# Nanobody variants against a Bacillaceae UPF0435 protein

The starting design is a 118-residue nanobody (VHH) that sits against a helical surface of its target, the UPF0435 protein SAMN05421781_0225 from Bacillaceae. Every structure and outcome here is computed, with no laboratory measurement behind it.

Target sequence: MSLEQANRDNLDYMITDLQKKLQIVNVSVMKPEHFDVDQYHEIKEIYDMVDSKNNISVSEMQAIVSELGHLRKG

Starting design: EVQLVESGGGVVQPGGSLRLSCAASGFKFFIYRMYWYRQAAGIERELIATIDNQGITEYVDSVKGRFTISRDNSENTMYLQMNSLRAEDTGLYYCARRKKESPDDAYWGQGTLVTVSS

The predicted pose of the binder on its target:
Amino acid sequence: MSLEQANRDNLDYMITDLQKKLQIVNVSVMKPEHFDVDQYHEIKEIYDMVDSKNNISVSEMQAIVSELGHLRKG
Amino acid sequence: EVQLVESGGGVVQPGGSLRLSCAASGFKFFIYRMYWYRQAAGIERELIATIDNQGITEYVDSVKGRFTISRDNSENTMYLQMNSLRAEDTGLYYCARRKKESPDDAYWGQGTLVTVSS
Repeated sequence: MSLEQANRDNLDYMITDLQKKLQIVNVSVMKPEHFDVDQYHEIKEIYDMVDSKNNISVSEMQAIVSELGHLRKG
Repeated sequence: EVQLVESGGGVVQPGGSLRLSCAASGFKFFIYRMYWYRQAAGIERELIATIDNQGITEYVDSVKGRFTISRDNSENTMYLQMNSLRAEDTGLYYCARRKKESPDDAYWGQGTLVTVSS
């Protein structure tokens, strides 16, 4: 699956996959509709970093979730 | 707000060395790929080096073997070690974090001036 195109479907995929990779239990805090397609590059930077790691520490996870919170539109 | 502040520029003789720093704030530095650009008078800003969030580096041919980009995520700082400096390296040096694939849509610092003269 190519994530090179900045579109709604790819953004939704990345947010949903991030929920799984970051082991987010309460998905209501990070839903795809909270993010706009014009944030695509910044979300993809986060996604690629998370996707490249086998393990994410608790402190890293907290920082990533905080950054995503800073990026959400609502 | 996203802020990038370059420092370490100065005047050096050919063959000399300088180490530039880029202090970052307002975002989670460790997540993002970071870039160094430079701009000589009358020329477009040019990319010279980049470092990704895993520390993997890339350089343009004109600086390979002379410049080393690095980062310290605990200090939210990126560095550029410049060795064997030449007059052609004179210019204003910028650090950047891109927002899109195009360099035109990026967060920029104010730049730090490097002058290589005998």

Residues are numbered sequentially along each chain, not by an antibody scheme. The binder's CDR1 loop supplies most of the interface. Its Phe30 rests on target Met49, Ala63 and Ile64, and its Ile31 on target Ile46, Met49, Ile64 and Glu67. Binder Lys28 lies against target Ala63 and Glu67, with a backbone hydrogen bond to the latter. Binder Tyr32 touches target Glu45 and Glu67 and also hydrogen-bonds to Glu67, while the backbone of binder Arg33 bonds to target Glu45. Beyond this loop, Asn53 in CDR2 meets target Met49, and Arg97 in CDR3 forms a salt bridge with target Glu42. Each candidate is built from and compared with the working design, the best sequence up to that point.

1. In the K99L variant, binding is predicted to be about as strong as in the starting design. Binder Lys99, in CDR3, only grazes target His41 and Glu42, and leucine does the same. The lysine's positive charge appears to contribute little, despite the nearby glutamate. The starting design remains the working design.

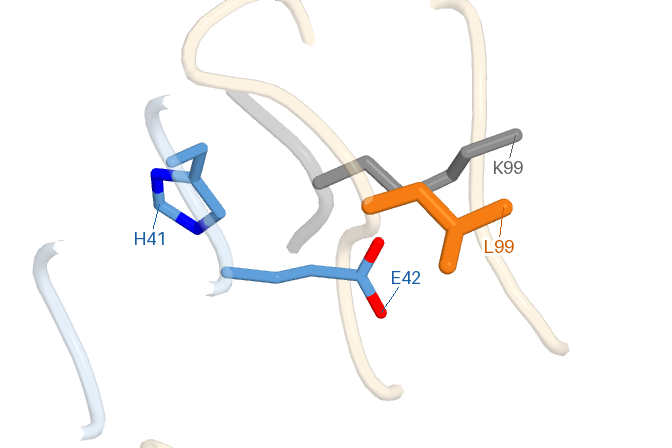
K99L beside target His41 and Glu42, with the old side chain in gray, the new one in orange and target residues in blue. In every panel, a dashed line is a polar contact in that particular model; the text goes by what most predictions agree on, which may be fewer bonds.

2. The complex formed with the binder bearing I31F is likely looser than with the working design. Binder Ile31 fits against target Ile46, Met49, Ile64 and Glu67, a largely hydrophobic patch. The phenylalanine variant cannot be placed reliably, so its contacts are unknown, but a rigid aromatic ring may be too large for this space. Ile31 stays.

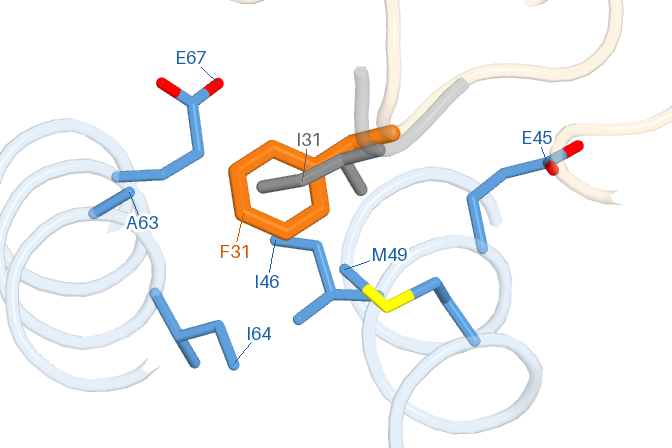
I31F among target residues including Ile46, Met49, Ile64 and Glu67.

3. With K100S in place, the binder is predicted to outperform the working design. Lysine and serine at this CDR3 position both make only marginal contact with target His41, but the neighboring binder Glu101 gains a hydrogen bond to that histidine. The benefit may therefore be indirect, with a small side chain letting the loop settle more favorably. K100S is carried forward.

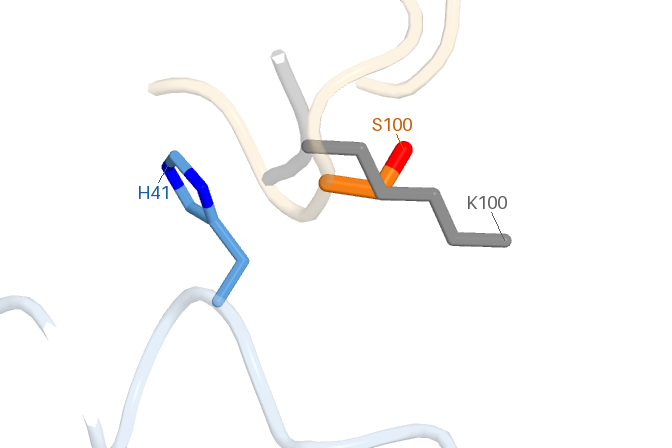
K100S next to target His41.

4. The F30M+Y32N variant is computed to bind far less strongly than the working design. It removes two aromatic rings from the binder: Phe30, which covers target Met49, Ala63 and Ile64, and Tyr32, which lies on target Glu45 and hydrogen-bonds to Glu67. No dependable bound arrangement emerges. Flexible methionine and short asparagine plausibly fail to replace those broad surfaces, although their effects cannot be separated. Neither is kept.

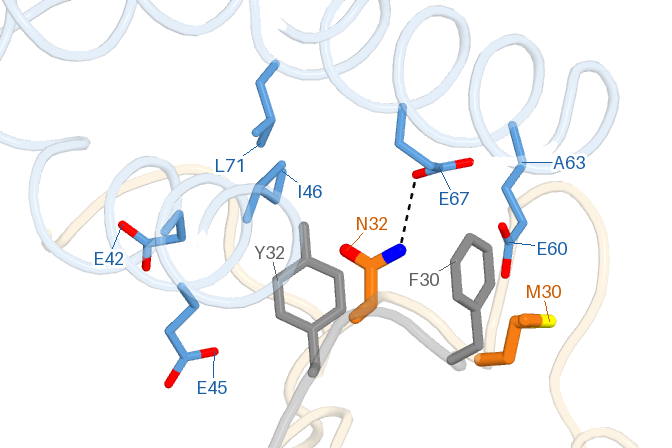
F30M+Y32N with target residues including Glu45, Ile46, Ala63 and Glu67.

5. For I31L+S100Y, we would expect weaker binding than the working design's. Binder Leu31 touches the same target residues as isoleucine, while Tyr100 reaches target Asp38. Binder Tyr32 gains contact with target Glu42, and binder Asn53 a hydrogen bond to the backbone of target Glu45, but the bond from binder Glu101 to target His41 disappears. That loss or leucine's different branching may outweigh the gains. The pair is dropped, with neither mutation singled out.

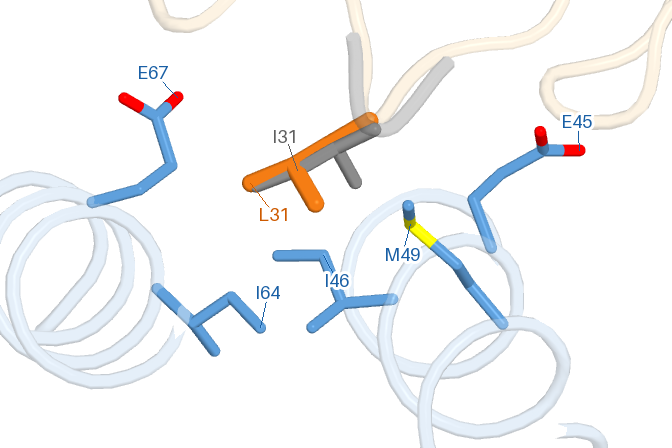
I31L with target Glu45, Ile46, Met49, Ile64 and Glu67.

6. In the N53H+K99T variant, the modelled association with the target is stronger than in the working design. Binder His53 preserves the contact with target Met49 and adds a hydrogen bond to Ser52, perhaps because its ring reaches farther than asparagine's amide. Binder Thr99 settles against target Glu42, which lysine only brushed. Either change could account for the gain, and both enter the working design.

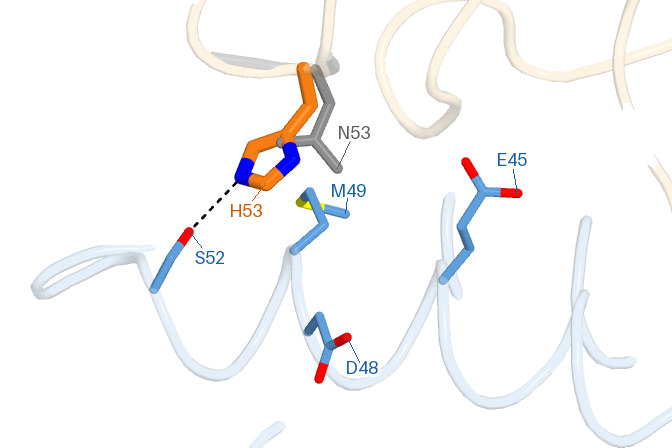
N53H with target Glu45, Asp48, Met49 and Ser52.

7. The binder bearing T99V+S100R likely forms a looser complex than the working design does. Valine resembles threonine in shape but lacks its hydroxyl, and binder Val99 retains only glancing contact with target His41 and Glu42. Binder Arg100 makes a salt bridge with target Asp38 and a hydrogen bond to its backbone. These attractive-looking additions apparently do not offset the cost of replacing Thr99, Ser100 or both. The working design is unchanged.

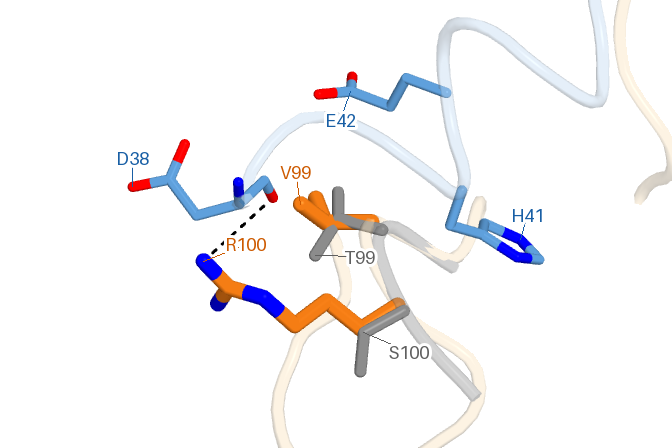
T99V+S100R near target Asp38, His41 and Glu42.

8. With K28R+Y32F in place, the binder is predicted to roughly match the working design. Binder Arg28 reproduces lysine's contacts with target Ala63 and Glu67, including the backbone hydrogen bond. Binder Phe32, lacking the hydroxyl, loses tyrosine's hydrogen bond to target Glu67 but stays against Glu45 and Glu67 and adds Ile46. Both mutations may be neutral here, or their effects may cancel. Neither is adopted.

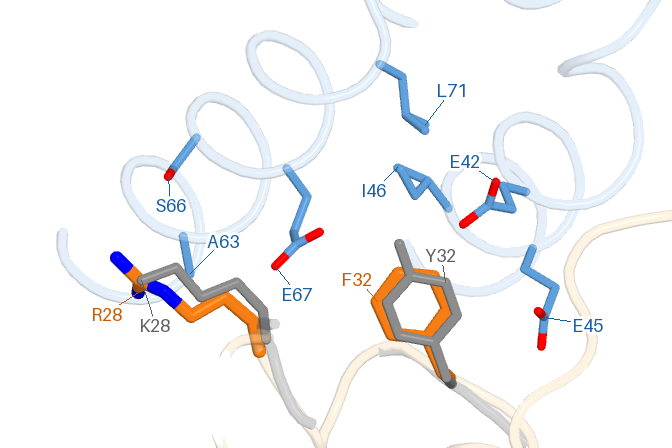
K28R+Y32F with target residues including Glu45, Ile46, Ala63 and Glu67.

9. The R98N variant is expected to bind less strongly than the working design. Binder Arg98, in CDR3, scarcely reaches target His41 and Glu45, whereas Asn98 makes a backbone hydrogen bond to His41. The contacts thus do not explain the decline. Arginine may support the loop's shape or offer longer-range attraction to this acidic surface, and it is retained.

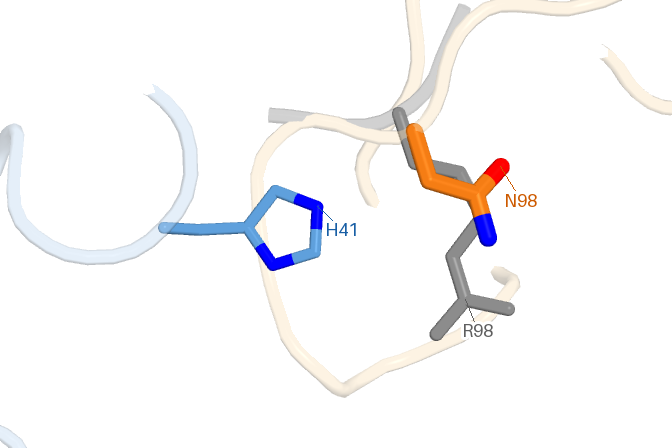
R98N beside target His41.

10. For S100R alone, predicted binding is weaker than the working design's. Binder Arg100 lies against target Asp38 and hydrogen-bonds to its backbone, and binder Phe30 gains contact with target Ile64. With Thr99 still present, arginine proves unfavorable independently of the valine in candidate 7. Serine, which hardly touches the target, now ranks above both lysine and arginine, suggesting that small size matters more here than reach. Ser100 stays.

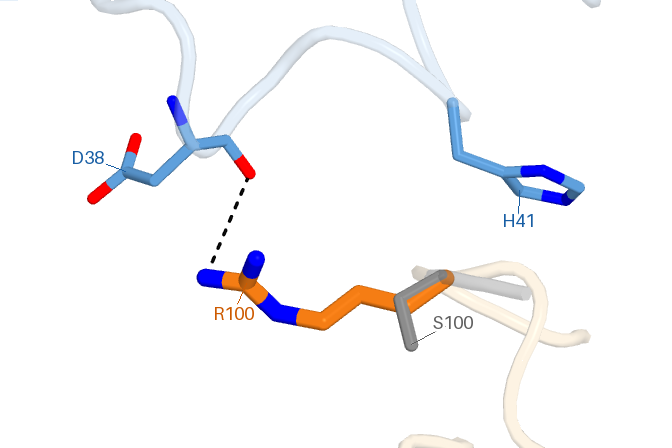
S100R with target Asp38 and His41.

11. In the K28P variant, computed binding is stronger than in the working design. Binder Pro28 still rests on target Glu67 but gives up the Ala63 contact and the backbone hydrogen bond, consistent with proline having no amide hydrogen. Binder Tyr32 gains contact with target Glu42, while binder Ile31 leaves target Glu67. Proline restricts the backbone and may hold CDR1 in a shape that suits the helices. K28P is carried forward.

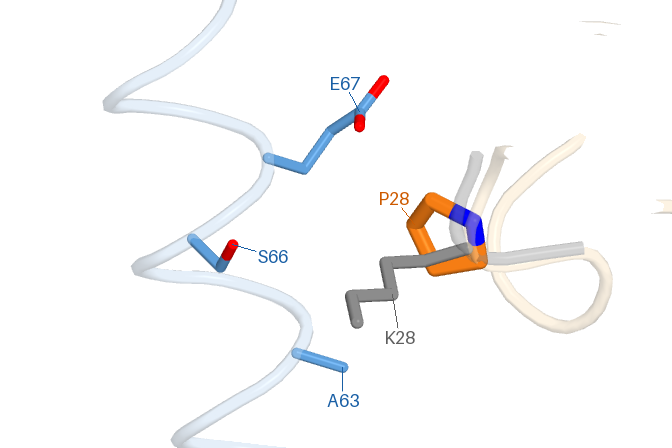
K28P with target Ala63, Ser66 and Glu67.

12. The complex with the binder bearing I31Y is likely far looser than with the working design. Binder Ile31 sits on target Ile46, Met49 and Ile64, and the tyrosine variant yields no trustworthy placement. Together with I31F, this suggests that the site has too little room for an aromatic ring. Burying a hydroxyl among nonpolar side chains could add a further penalty. The mutation is discarded.

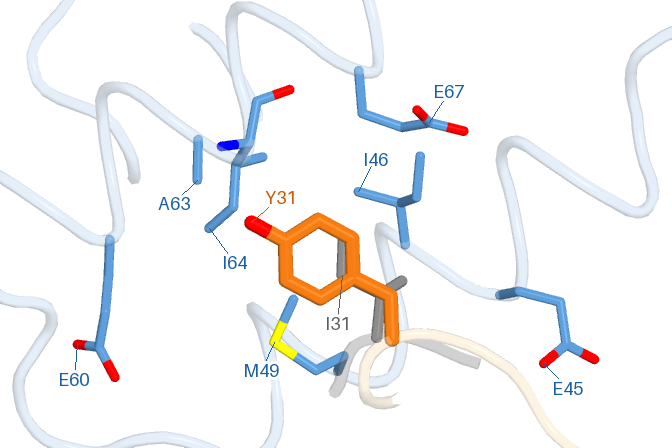
I31Y among target residues including Ile46, Met49 and Ile64.

13. With P28K+H53W in place, the binder is predicted to underperform the working design by a wide margin. Binder Lys28 recovers its earlier contacts, and Ile31 again touches target Glu67. Binder Trp53 keeps histidine's interactions with target Met49 and Ser52 and adds Asp48. However, binder Phe30 loses target Met49, and binder Tyr32 loses target Glu42. The bulky indole may disturb packing around Met49, but its share is uncertain because the favorable proline is also removed. Pro28 and His53 remain.

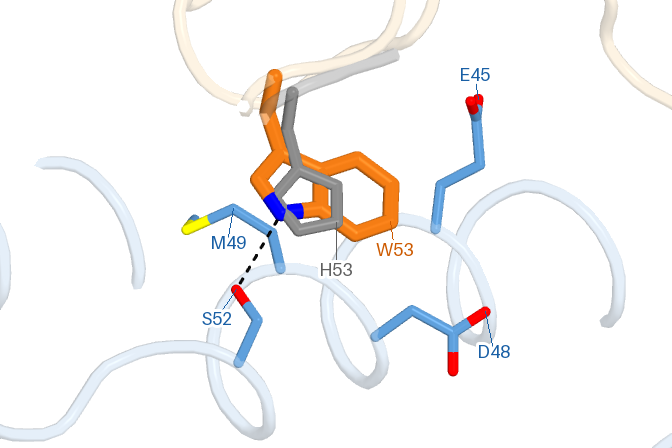
H53W with target Glu45, Asp48, Met49 and Ser52.

14. The P28R variant is modelled as binding much less strongly than the working design. Like lysine, binder Arg28 touches target Ala63 and Glu67 and forms the backbone hydrogen bond. Binder Ile31 regains target Glu67, while binder Tyr32 again loses target Glu42. Both long, flexible residues thus give the same arrangement, supporting the inference that proline helps through loop shape. Pro28 is kept.

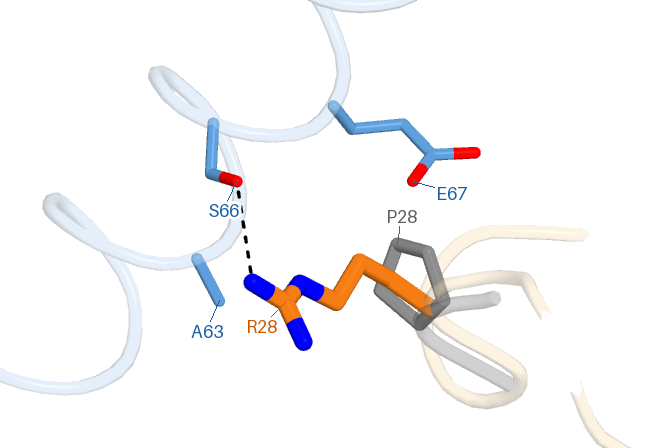
P28R with target Ala63, Ser66 and Glu67.

15. For Y32F alone, we would expect weaker binding than the working design's. Binder Phe32 loses the hydrogen bond to target Glu67 and the contact with Glu42, although it picks up Ile46, and binder Arg97 gains a salt bridge to target Glu67. A hydroxyl seems to suit this glutamate-rich site. The mutation was tolerated in candidate 8, but there it accompanied Arg28, and the tyrosine had no Glu42 contact to lose. Tyr32 stays.

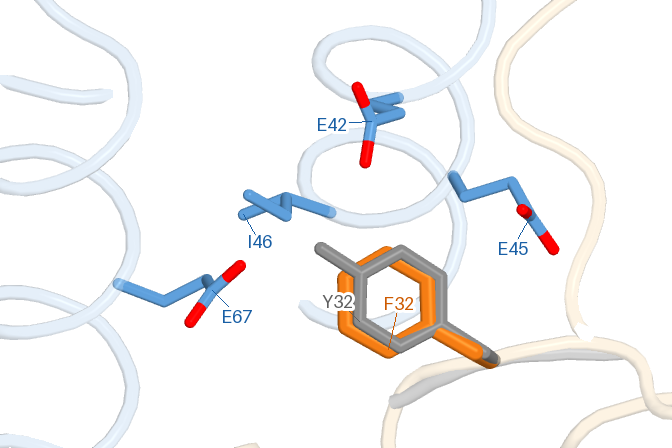
Y32F with target Glu42, Glu45, Ile46 and Glu67.

16. In the R33K variant, predicted binding is about as strong as in the working design. Binder residue 33 hydrogen-bonds to target Glu45 through its backbone in both cases, which probably explains why exchanging one positive side chain for another matters little. The working design keeps Arg33.

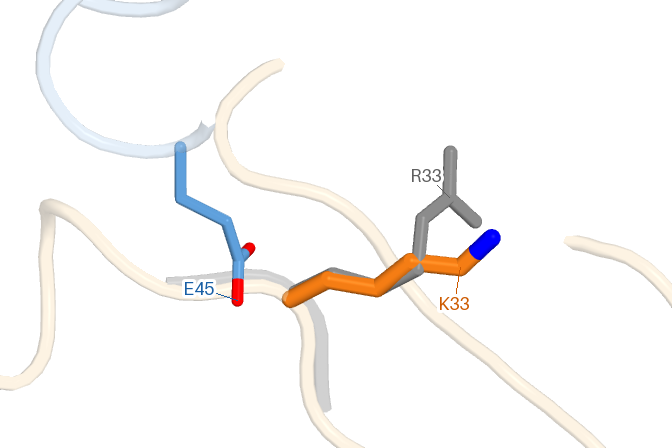
R33K beside target Glu45.

The best design overall is candidate 11, which carries K28P+N53H+K99T+K100S. Its predicted binding is far better than the starting design's, and its interface is modelled with confidence.

Final design: EVQLVESGGGVVQPGGSLRLSCAASGFPFFIYRMYWYRQAAGIERELIATIDHQGITEYVDSVKGRFTISRDNSENTMYLQMNSLRAEDTGLYYCARRTSESPDDAYWGQGTLVTVSS

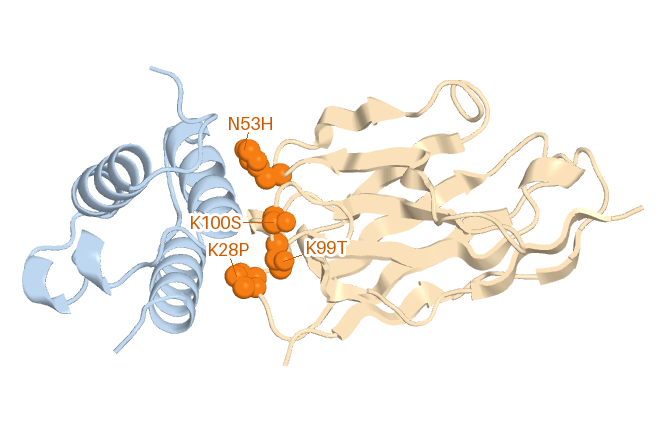
The whole final complex, with the target in pale blue, the binder in pale orange and the side chains that differ from the start as orange spheres.

The predictions favor a binder whose CDR1 covers the target's hydrophobic patch at Ile46, Met49, Ala63 and Ile64 while engaging the surrounding glutamates. In the binder, that means proline at 28, a compact aliphatic isoleucine at 31, and tyrosine at 32 with its hydroxyl available to target Glu67. Binder Phe30 is worth preserving, although it was changed only as part of a pair, and position 33 accepts arginine or lysine.

Around this core, the favored side chains are polar. Binder His53 bonds to target Ser52 and binder Thr99 rests on target Glu42, with their benefit seen only jointly. A small serine at binder position 100 accompanies the bond from Glu101 to target His41. Binder Arg98 is preferred to asparagine, and Arg97, never varied, pairs with target Glu42. The predictions disfavor aromatic rings at binder position 31, long basic side chains at 28 or 100, and removing the rings at 30 and 32 together. Added contacts alone are a poor guide, since every candidate that reaches target Asp38 is predicted to bind more weakly than the design it came from.